# Editing a minibinder for a plant NAC domain

The target is the NAC domain of NAC domain-containing protein 41 from Arabidopsis thaliana. The starting binder is a 69-residue miniprotein with four helices, and it has no reliably predicted way of sitting on the target. Every structure and binding effect described here is computed, and none is measured.

Target sequence: LPPGFRFHPTDEELVVQYLRRKVTGLPLPASVIPETDVCKSDPWDLPGDCESEMYFFSTREAKYPNGNRSNRSTGSGYWKATGLDKQIGKKKLVVGMKKTLVFYKGKPPNGTRTNWVLHEYRLVDSQQDSLYGQNMNWVLCRVFLK

Starting binder: SRRERLRKRAERKIVEFIMKHKGISEKKARKMFDSLSMENKIKLLFMLQTRGLVSDEETNAFIKKLLGQ

Predicted starting complex, target first:
Amino acid sequence: LPPGFRFHPTDEELVVQYLRRKVTGLPLPASVIPETDVCKSDPWDLPGDCESEMYFFSTREAKYPNGNRSNRSTGSGYWKATGLDKQIGKKKLVVGMKKTLVFYKGKPPNGTRTNWVLHEYRLVDSQQDSLYGQNMNWVLCRVFLK
Amino acid sequence: SRRERLRKRAERKIVEFIMKHKGISEKKARKMFDSLSMENKIKLLFMLQTRGLVSDEETNAFIKKLLGQ
Repeated sequence: LPPGFRFHPTDEELVVQYLRRKVTGLPLPASVIPETDVCKSDPWDLPGDCESEMYFFSTREAKYPNGNRSNRSTGSGYWKATGLDKQIGKKKLVVGMKKTLVFYKGKPPNGTRTNWVLHEYRLVDSQQDSLYGQNMNWVLCRVFLK
Repeated sequence: SRRERLRKRAERKIVEFIMKHKGISEKKARKMFDSLSMENKIKLLFMLQTRGLVSDEETNAFIKKLLGQ
């Protein structure tokens, strides 16, 4: 980006400009936000500069509609959701949802909390059924060290 | 062509935004824009699109050009 510009999209930008394009097949070069399975790597091993926010497209496991929340285990720890999912958008125009997770070292439930944070963005469910030939529950992940 | 017109409009709007934001001449803003990677050009384009400064059609035309489509 030009000097003085920072790549720091808003929650709405992430959903509307990035995630929706990924899911609907609108033009978006893969190099803009890489694909990676965020939950399979310890956060310090993810590609990128740990002093800045990292962005990835990942797939969400959709085993059961109302099943138990999946643990997101890595080699050294796991991601644990904190708080309720937040709506993105205004009261009458919700465009997506945001989940916040924190990385813990060790095994659940006795892991040690770290300062690694994951924001996981998803589209509202009504848009998933319109995507033929796509069997992925894409999410956009913002990973950073607090 | 229509796509080329839309692409040129998008590029001009991006350059004008850089001129205004940095307080620099068009020549300097053009050089700054030309030096950006494809990824950073698209990131800047999406910022402007979200702010209503670039239309959806202009955005799509510009991205298609960058991809060689």

Each mutant is made from the best design so far, called the baseline, and is compared with it. Edited residues always belong to the binder.

## Mutant 1: Leu44 to Lys

The interaction made by the Leu44 to Lys mutant is predicted to be just as poor as the baseline's. A hydrophobic side chain on helix 3 becomes positively charged, but neither version settles on the target, so there are no dependable contacts to compare. Leu44 stays.

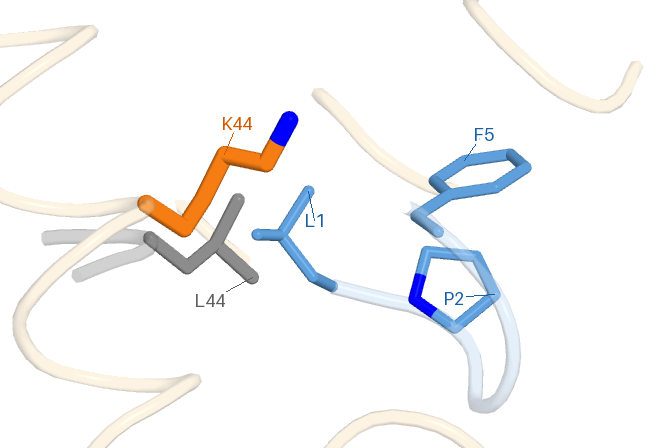
Leu44 to Lys, with the old side chain in gray, the new one in orange, and target Leu1, Pro2 and Phe5 in blue. Each close-up shows one of several predicted models, with close polar atoms joined by dashes; the text counts only contacts that most of the models share.

## Mutant 2: His21 to Gln and Ile63 to Thr

With His21 to Gln and Ile63 to Thr, the binder is expected to fare as poorly as the baseline. Helix 1 trades a ring for an amide, and helix 4 gains a small polar group. The placement remains uncertain, and both edits are dropped.

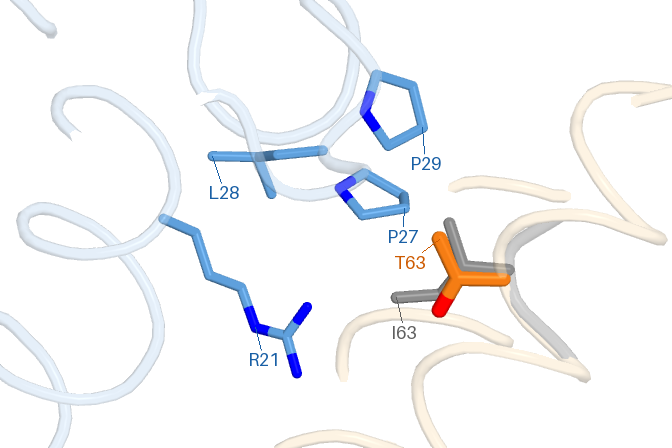
Ile63 to Thr, with target Arg21, Pro27, Leu28 and Pro29.

## Mutant 3: Thr59 to Asp and Ile63 to Leu

Changing Thr59 to Asp and Ile63 to Leu leaves the modelled complex as poor as before. Adding a negative charge and reshaping a hydrophobic side chain, both on helix 4, yields no clear binding mode. Neither edit is kept.

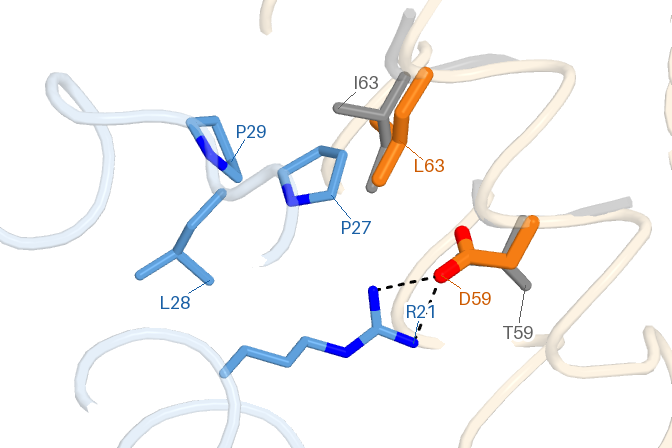
Thr59 to Asp and Ile63 to Leu, with target Arg21, Pro27, Leu28 and Pro29.

## Mutant 4: Lys43 to Leu

The Lys43 to Leu mutant keeps roughly the predicted strength of the baseline. Replacing this charge on helix 3 with a hydrophobic group still leaves the binder without a definite position. The starting design remains the baseline.

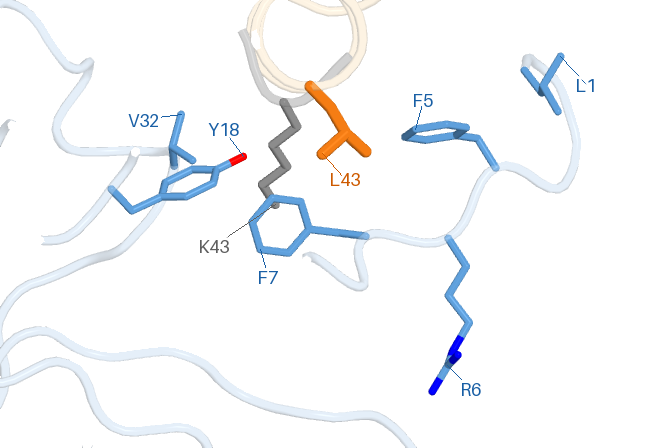
Lys43 to Leu, with target Phe5, Arg6, Phe7, Tyr18 and Val32.

## Mutant 5: Gln49 to Ala and Asn60 to Asp

With Gln49 to Ala and Asn60 to Asp, binding is predicted to be far tighter. The previously unsettled binder now takes a definite position. Asp60 on helix 4 forms a salt bridge with the target's Arg21, while Ala49 on helix 3 only grazes the target's Gln17.

Asp is about the size of Asn but carries a charge that complements arginine, which makes the bridge a plausible explanation. Because the edits arrive together, this mutant cannot divide the credit. Both enter the baseline.

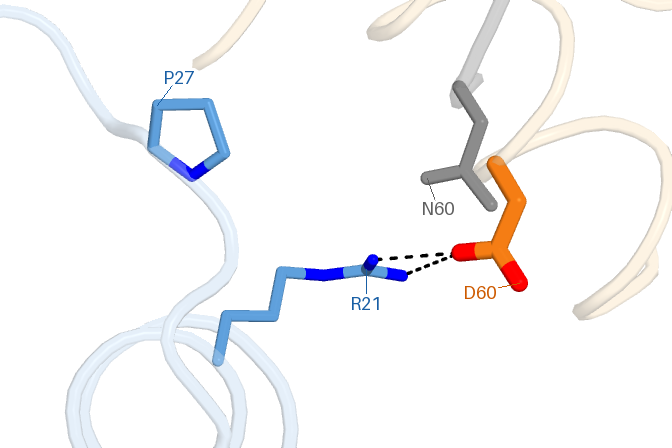
Asn60 to Asp, with target Arg21 and Pro27.

## Mutant 6: Met32 to Asp

Changing Met32 to Asp leaves the computed stability of the complex about the same. Met32 on helix 2 rests against the target's Pro2, whereas Asp finds no lasting partner. Elsewhere, binder Lys22 loses a hydrogen bond to the target backbone at Pro3, binder His21 gains one at Gly4, and binder Lys43 meets target Val32. These shifts may cancel out. Met32 stays.

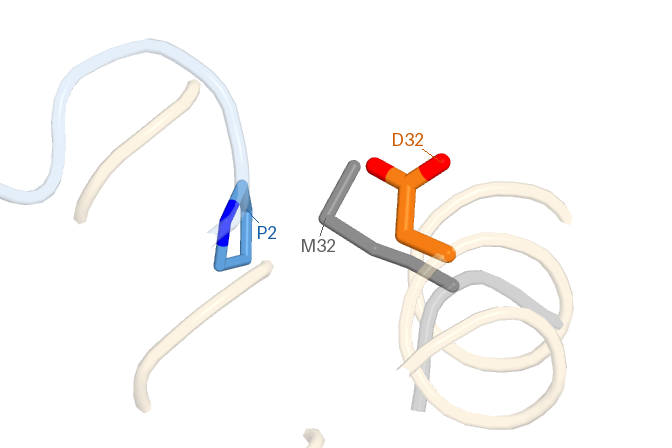
Met32 to Asp, with target Pro2.

## Mutant 7: Phe46 to Gly and Ile63 to Gln

The mutant combining Phe46 to Gly and Ile63 to Gln loses a great deal of predicted strength. In the baseline, Phe46 on helix 3 nestles among target Gln17, Tyr18, Arg21 and Leu28, and Ile63 brushes target Arg21 and Pro27. The mutant has no dependable placement. Glycine removes the ring and tends to weaken helices, though either edit could contribute. Both are discarded.

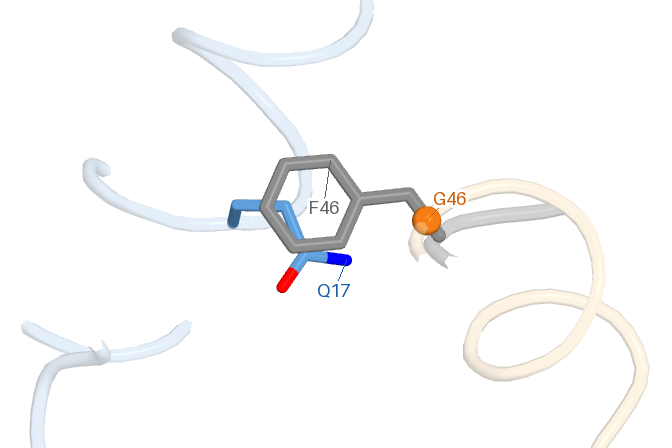
Phe46 to Gly, with target Gln17 and the old binder laid onto the new pose.

## Mutant 8: Lys43 to Asn

With Lys43 to Asn, the binder is expected to hold more tightly than the baseline. Lys43 lies against the target's Phe7, and Asn keeps that contact while adding a hydrogen bond to the backbone of target Arg6. Loops often leave backbone groups free for pairing, and a short amide seems well suited to this one.

The gain comes even though binder Phe17 and His21 leave target Phe5, and binder Lys22 loses its bond to target Pro3. Asn43 joins the baseline.

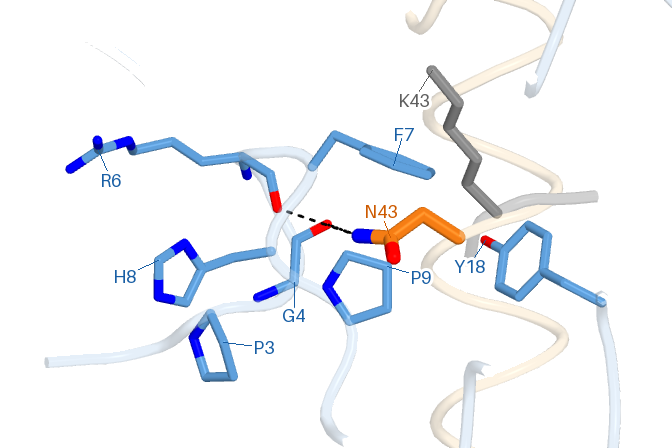
Lys43 to Asn, with target Arg6, Phe7, His8, Pro9 and Tyr18.

## Mutant 9: Asp60 to Gln

Changing Asp60 to Gln greatly destabilizes the modelled complex. Neutral Gln cannot replace the salt bridge to target Arg21, and the binder no longer has a clear position. This single edit supports the idea that the charge pair anchors the interface, although Gln's extra length could also matter. Asp60 stays.

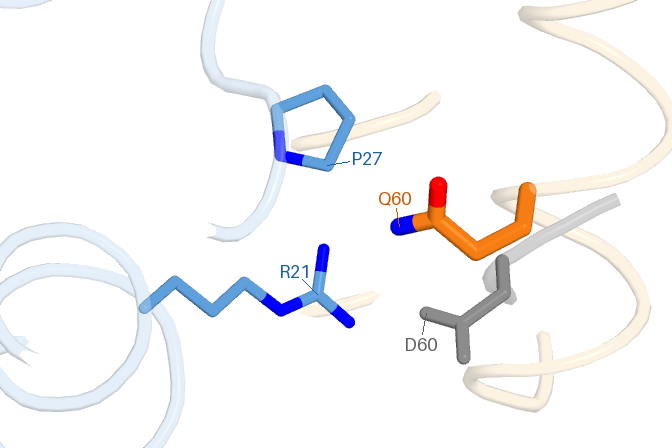
Asp60 to Gln, with target Arg21 and Pro27.

## Mutant 10: Met32 to Trp

The interaction made by the Met32 to Trp mutant is predicted to lose strength. In this baseline Met32 touches target Phe5, but Trp leans on target Leu1 instead, and binder Leu44 also loses Phe5.

New hydrogen bonds run from binder Lys22 to the target's Leu1 backbone and from binder Asn43 to target Tyr18, and binder Ile42 reaches target Val32. Apparently these do not repay the disturbed packing around Phe5. The edit is dropped.

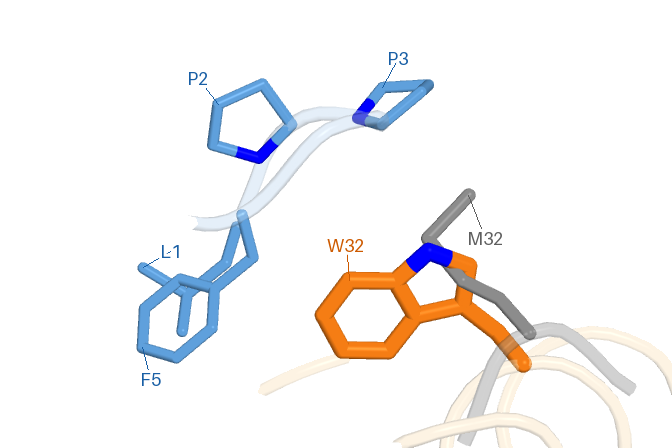
Met32 to Trp, with target Leu1, Pro2, Pro3 and Phe5.

## Mutant 11: Phe46 to Glu

With Phe46 to Glu, predicted binding is far looser. The ring's packing against target Gln17, Tyr18, Arg21 and Leu28 gives way to an uncertain placement. An acid might look like a partner for Arg21, but this patch probably needs a sizeable nonpolar group, and burying a charge is costly. Phe46 stays.

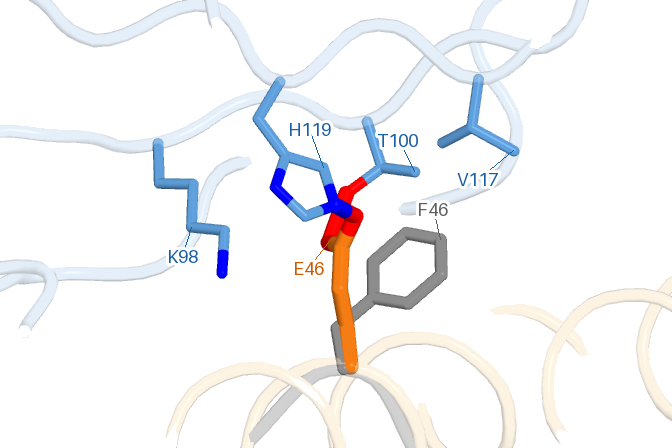
Phe46 to Glu, with target Lys98, Thr100, Val117 and His119 and the old binder laid onto the new pose.

## Mutant 12: Ile63 to Trp

Changing Ile63 to Trp is predicted to destabilize the complex severely. Ile63 sits against target Pro27, and with Trp the binder fails to settle. The large, rigid ring may not fit between helix 4 and this target loop. The baseline stands.

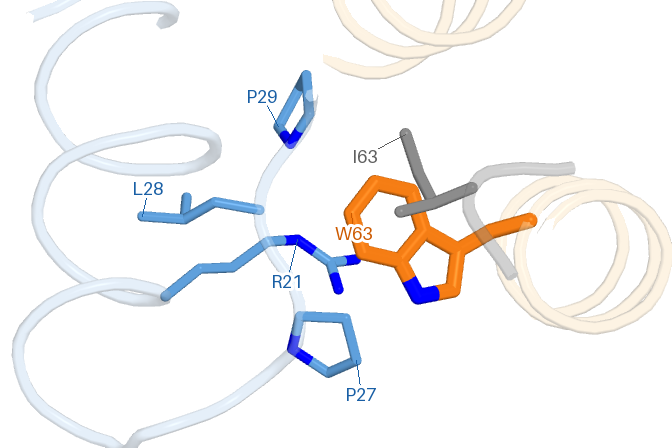
Ile63 to Trp, with target Arg21, Pro27, Leu28 and Pro29.

## Mutant 13: Phe46 to Val

The Phe46 to Val mutant makes a much weaker computed interaction, with no trustworthy placement. Hydrophobicity alone seems insufficient here. Val is probably too short to span target Gln17, Tyr18, Arg21 and Leu28 as Phe does, and its branching is less favorable in a helix. Phe46 is retained.

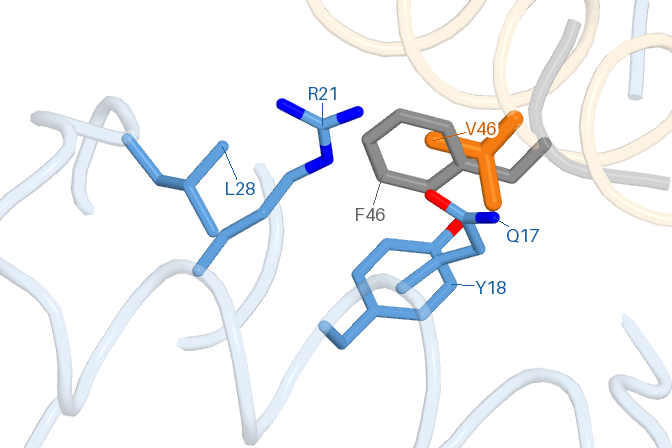
Phe46 to Val, with target Gln17, Tyr18, Arg21 and Leu28.

## Mutant 14: Asn40 to Asp and Ile63 to Asn

With Asn40 to Asp and Ile63 to Asn, binding is expected to be far looser. Before the edits, Asn40 on helix 3 lightly touches target Phe5 and Phe7, and Ile63 rests on target Pro27. Afterward, no clear binding mode remains. A charge beside aromatic rings or a polar group against proline could each be responsible. Neither edit is kept.

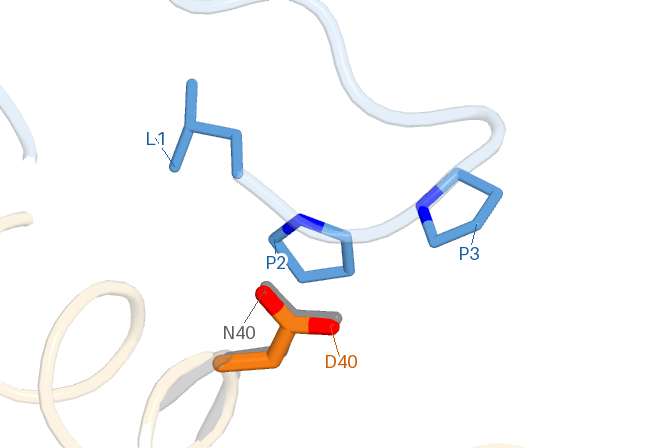
Asn40 to Asp, with target Leu1, Pro2 and Pro3 and the old binder laid onto the new pose.

## Mutant 15: Phe46 to Met and Met47 to Ala

Changing Phe46 to Met and Met47 to Ala leaves predicted stability about the same. Met46 keeps target Gln17 and Tyr18 but gives up Arg21 and Leu28. Position 47 only skims target Glu13 in either form, and Leu1 too as Ala. Binder Phe17 and His21 gain target Phe5, Phe17 also reaches target Leu1, and binder Glu39 loses target Val32.

Long, nonpolar Met may partly stand in for Phe, though the second edit and the shifted contacts cloud that reading. The baseline is unchanged.

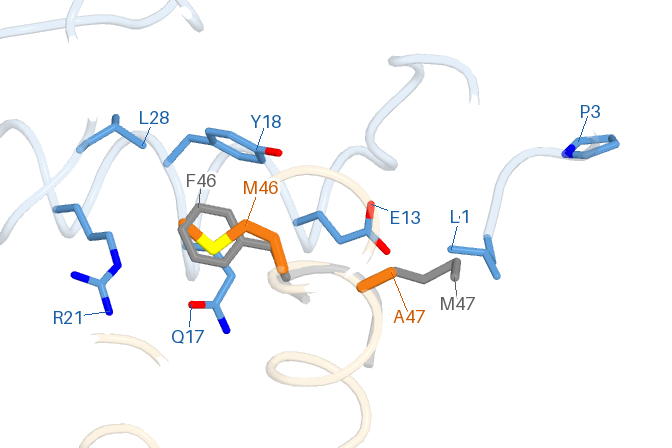
Phe46 to Met and Met47 to Ala, with target Leu1, Glu13, Gln17, Tyr18, Arg21 and Leu28.

## Mutant 16: Met32 to Val

The Met32 to Val mutant loses a little predicted strength. The shorter Val gives up Met's contact with target Phe5, while binder Lys22 meets target Pro3 and binder Asn43 hydrogen-bonds to target Tyr18. Reaching Phe5 seems modestly useful, which would also fit Asp being tolerated earlier, when Met32 lay on target Pro2 instead. Met32 stays.

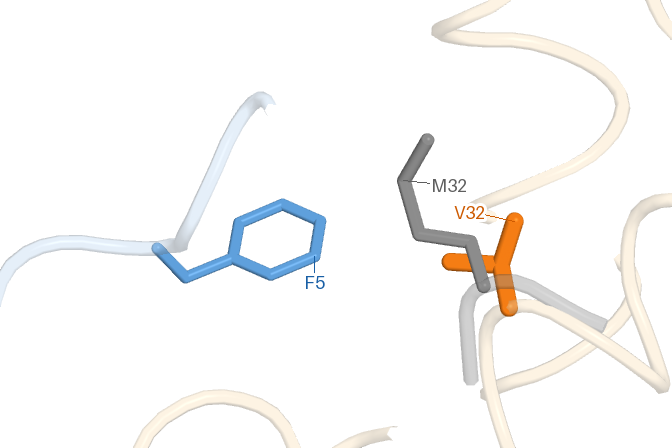
Met32 to Val, with target Phe5.

## Mutant 17: His21 to Trp

With His21 to Trp, predicted binding is on par with the baseline. His21 has no persistent contact here, whereas Trp covers target Leu1, Pro2 and Phe5. Binder Phe17 gains target Pro2, binder Asn43 bonds to target Tyr18, binder Glu39 moves from target Val32 to Phe7, and binder Leu44 loses target Phe5. The added contacts bring no clear benefit, for reasons they do not reveal. His21 stays.

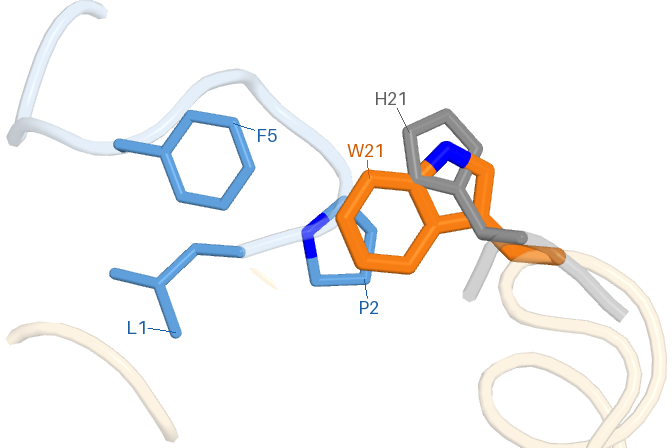
His21 to Trp, with target Leu1, Pro2 and Phe5.

## Mutant 18: Ile63 to Phe

Changing Ile63 to Phe strongly destabilizes the modelled complex. Ile rests on target Pro27, and Phe reaches Arg21 and Leu28 as well, while helix 1 regains contacts with target Pro3 and Phe5. However, binder Met38, Leu44 and Phe46 lose target Pro29, Phe5 and Leu28, respectively. The ring may win its own contacts by displacing helix 3, consistent with the trouble Trp causes here. Ile63 stays.

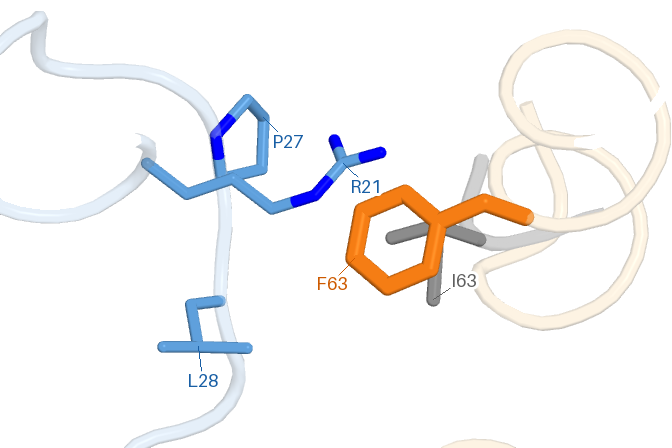
Ile63 to Phe, with target Arg21, Pro27 and Leu28.

## Mutant 19: Ile42 to Leu

The interaction made by the Ile42 to Leu mutant gains predicted strength over the baseline. Ile42 on helix 3 touches target Pro29. Leu keeps that contact and adds target Val32, while binder Glu39 picks up target Phe7. Moving the branch one carbon outward probably fits this nonpolar surface better without adding bulk. Leu42 is kept.

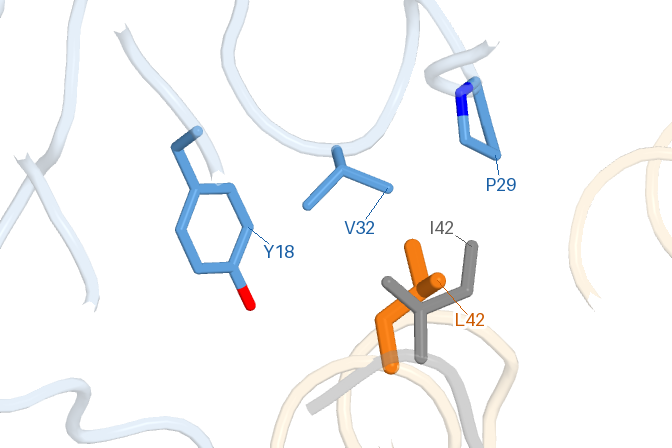
Ile42 to Leu, with target Tyr18, Pro29 and Val32.

## The final design

Mutant 19 is the best design overall and is predicted to bind far better than the start. It carries Ile42 to Leu, Lys43 to Asn, Gln49 to Ala and Asn60 to Asp.

Final binder: SRRERLRKRAERKIVEFIMKHKGISEKKARKMFDSLSMENKLNLLFMLATRGLVSDEETDAFIKKLLGQ

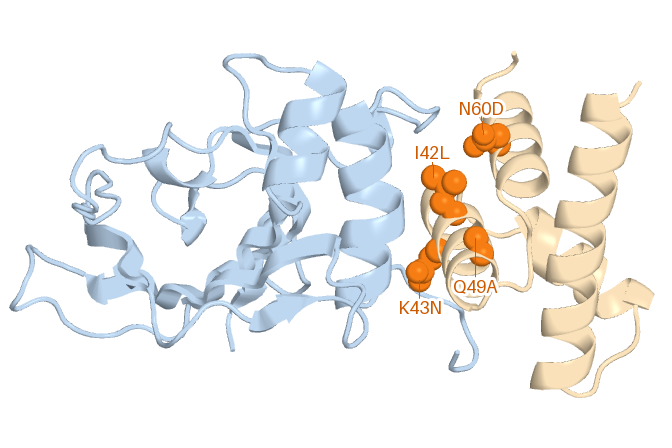
The final complex, with the target in pale blue, the binder in pale orange, and the side chains that differ from the start as orange spheres.

## What this target wants from a binder

The predictions favor an acidic side chain at binder position 60 to pair with target Arg21, and a large nonpolar one at 46 to lie among target Gln17, Tyr18, Arg21 and Leu28. Phe serves at 46, and Met is tolerated alongside Ala47. Nearby, binder Thr50 hydrogen-bonds to target Gln17, while the separate value of Ala49 is untested.

Along the target's N-terminal loop, they favor short amides that pair with the backbone: in the final design, binder Asn43 bonds to target Arg6, and binder Asn40 to target Phe5 and Phe7. Binder Ile18, His21, Lys22, Met32, Leu36 and Leu44 gather around that same Phe5.

From target Pro27 to Val32, they favor medium-sized nonpolar side chains, notably Leu at binder position 42 and Ile at 63, supported by binder Met38 and Leu67.

The predictions argue against neutral Gln at 60, short or acidic residues at 46, aromatic bulk at 63 and, less strongly, Trp or Val at 32. A larger side chain that touches more of the target is no sure gain, particularly when helix 3 loses its own contacts in exchange.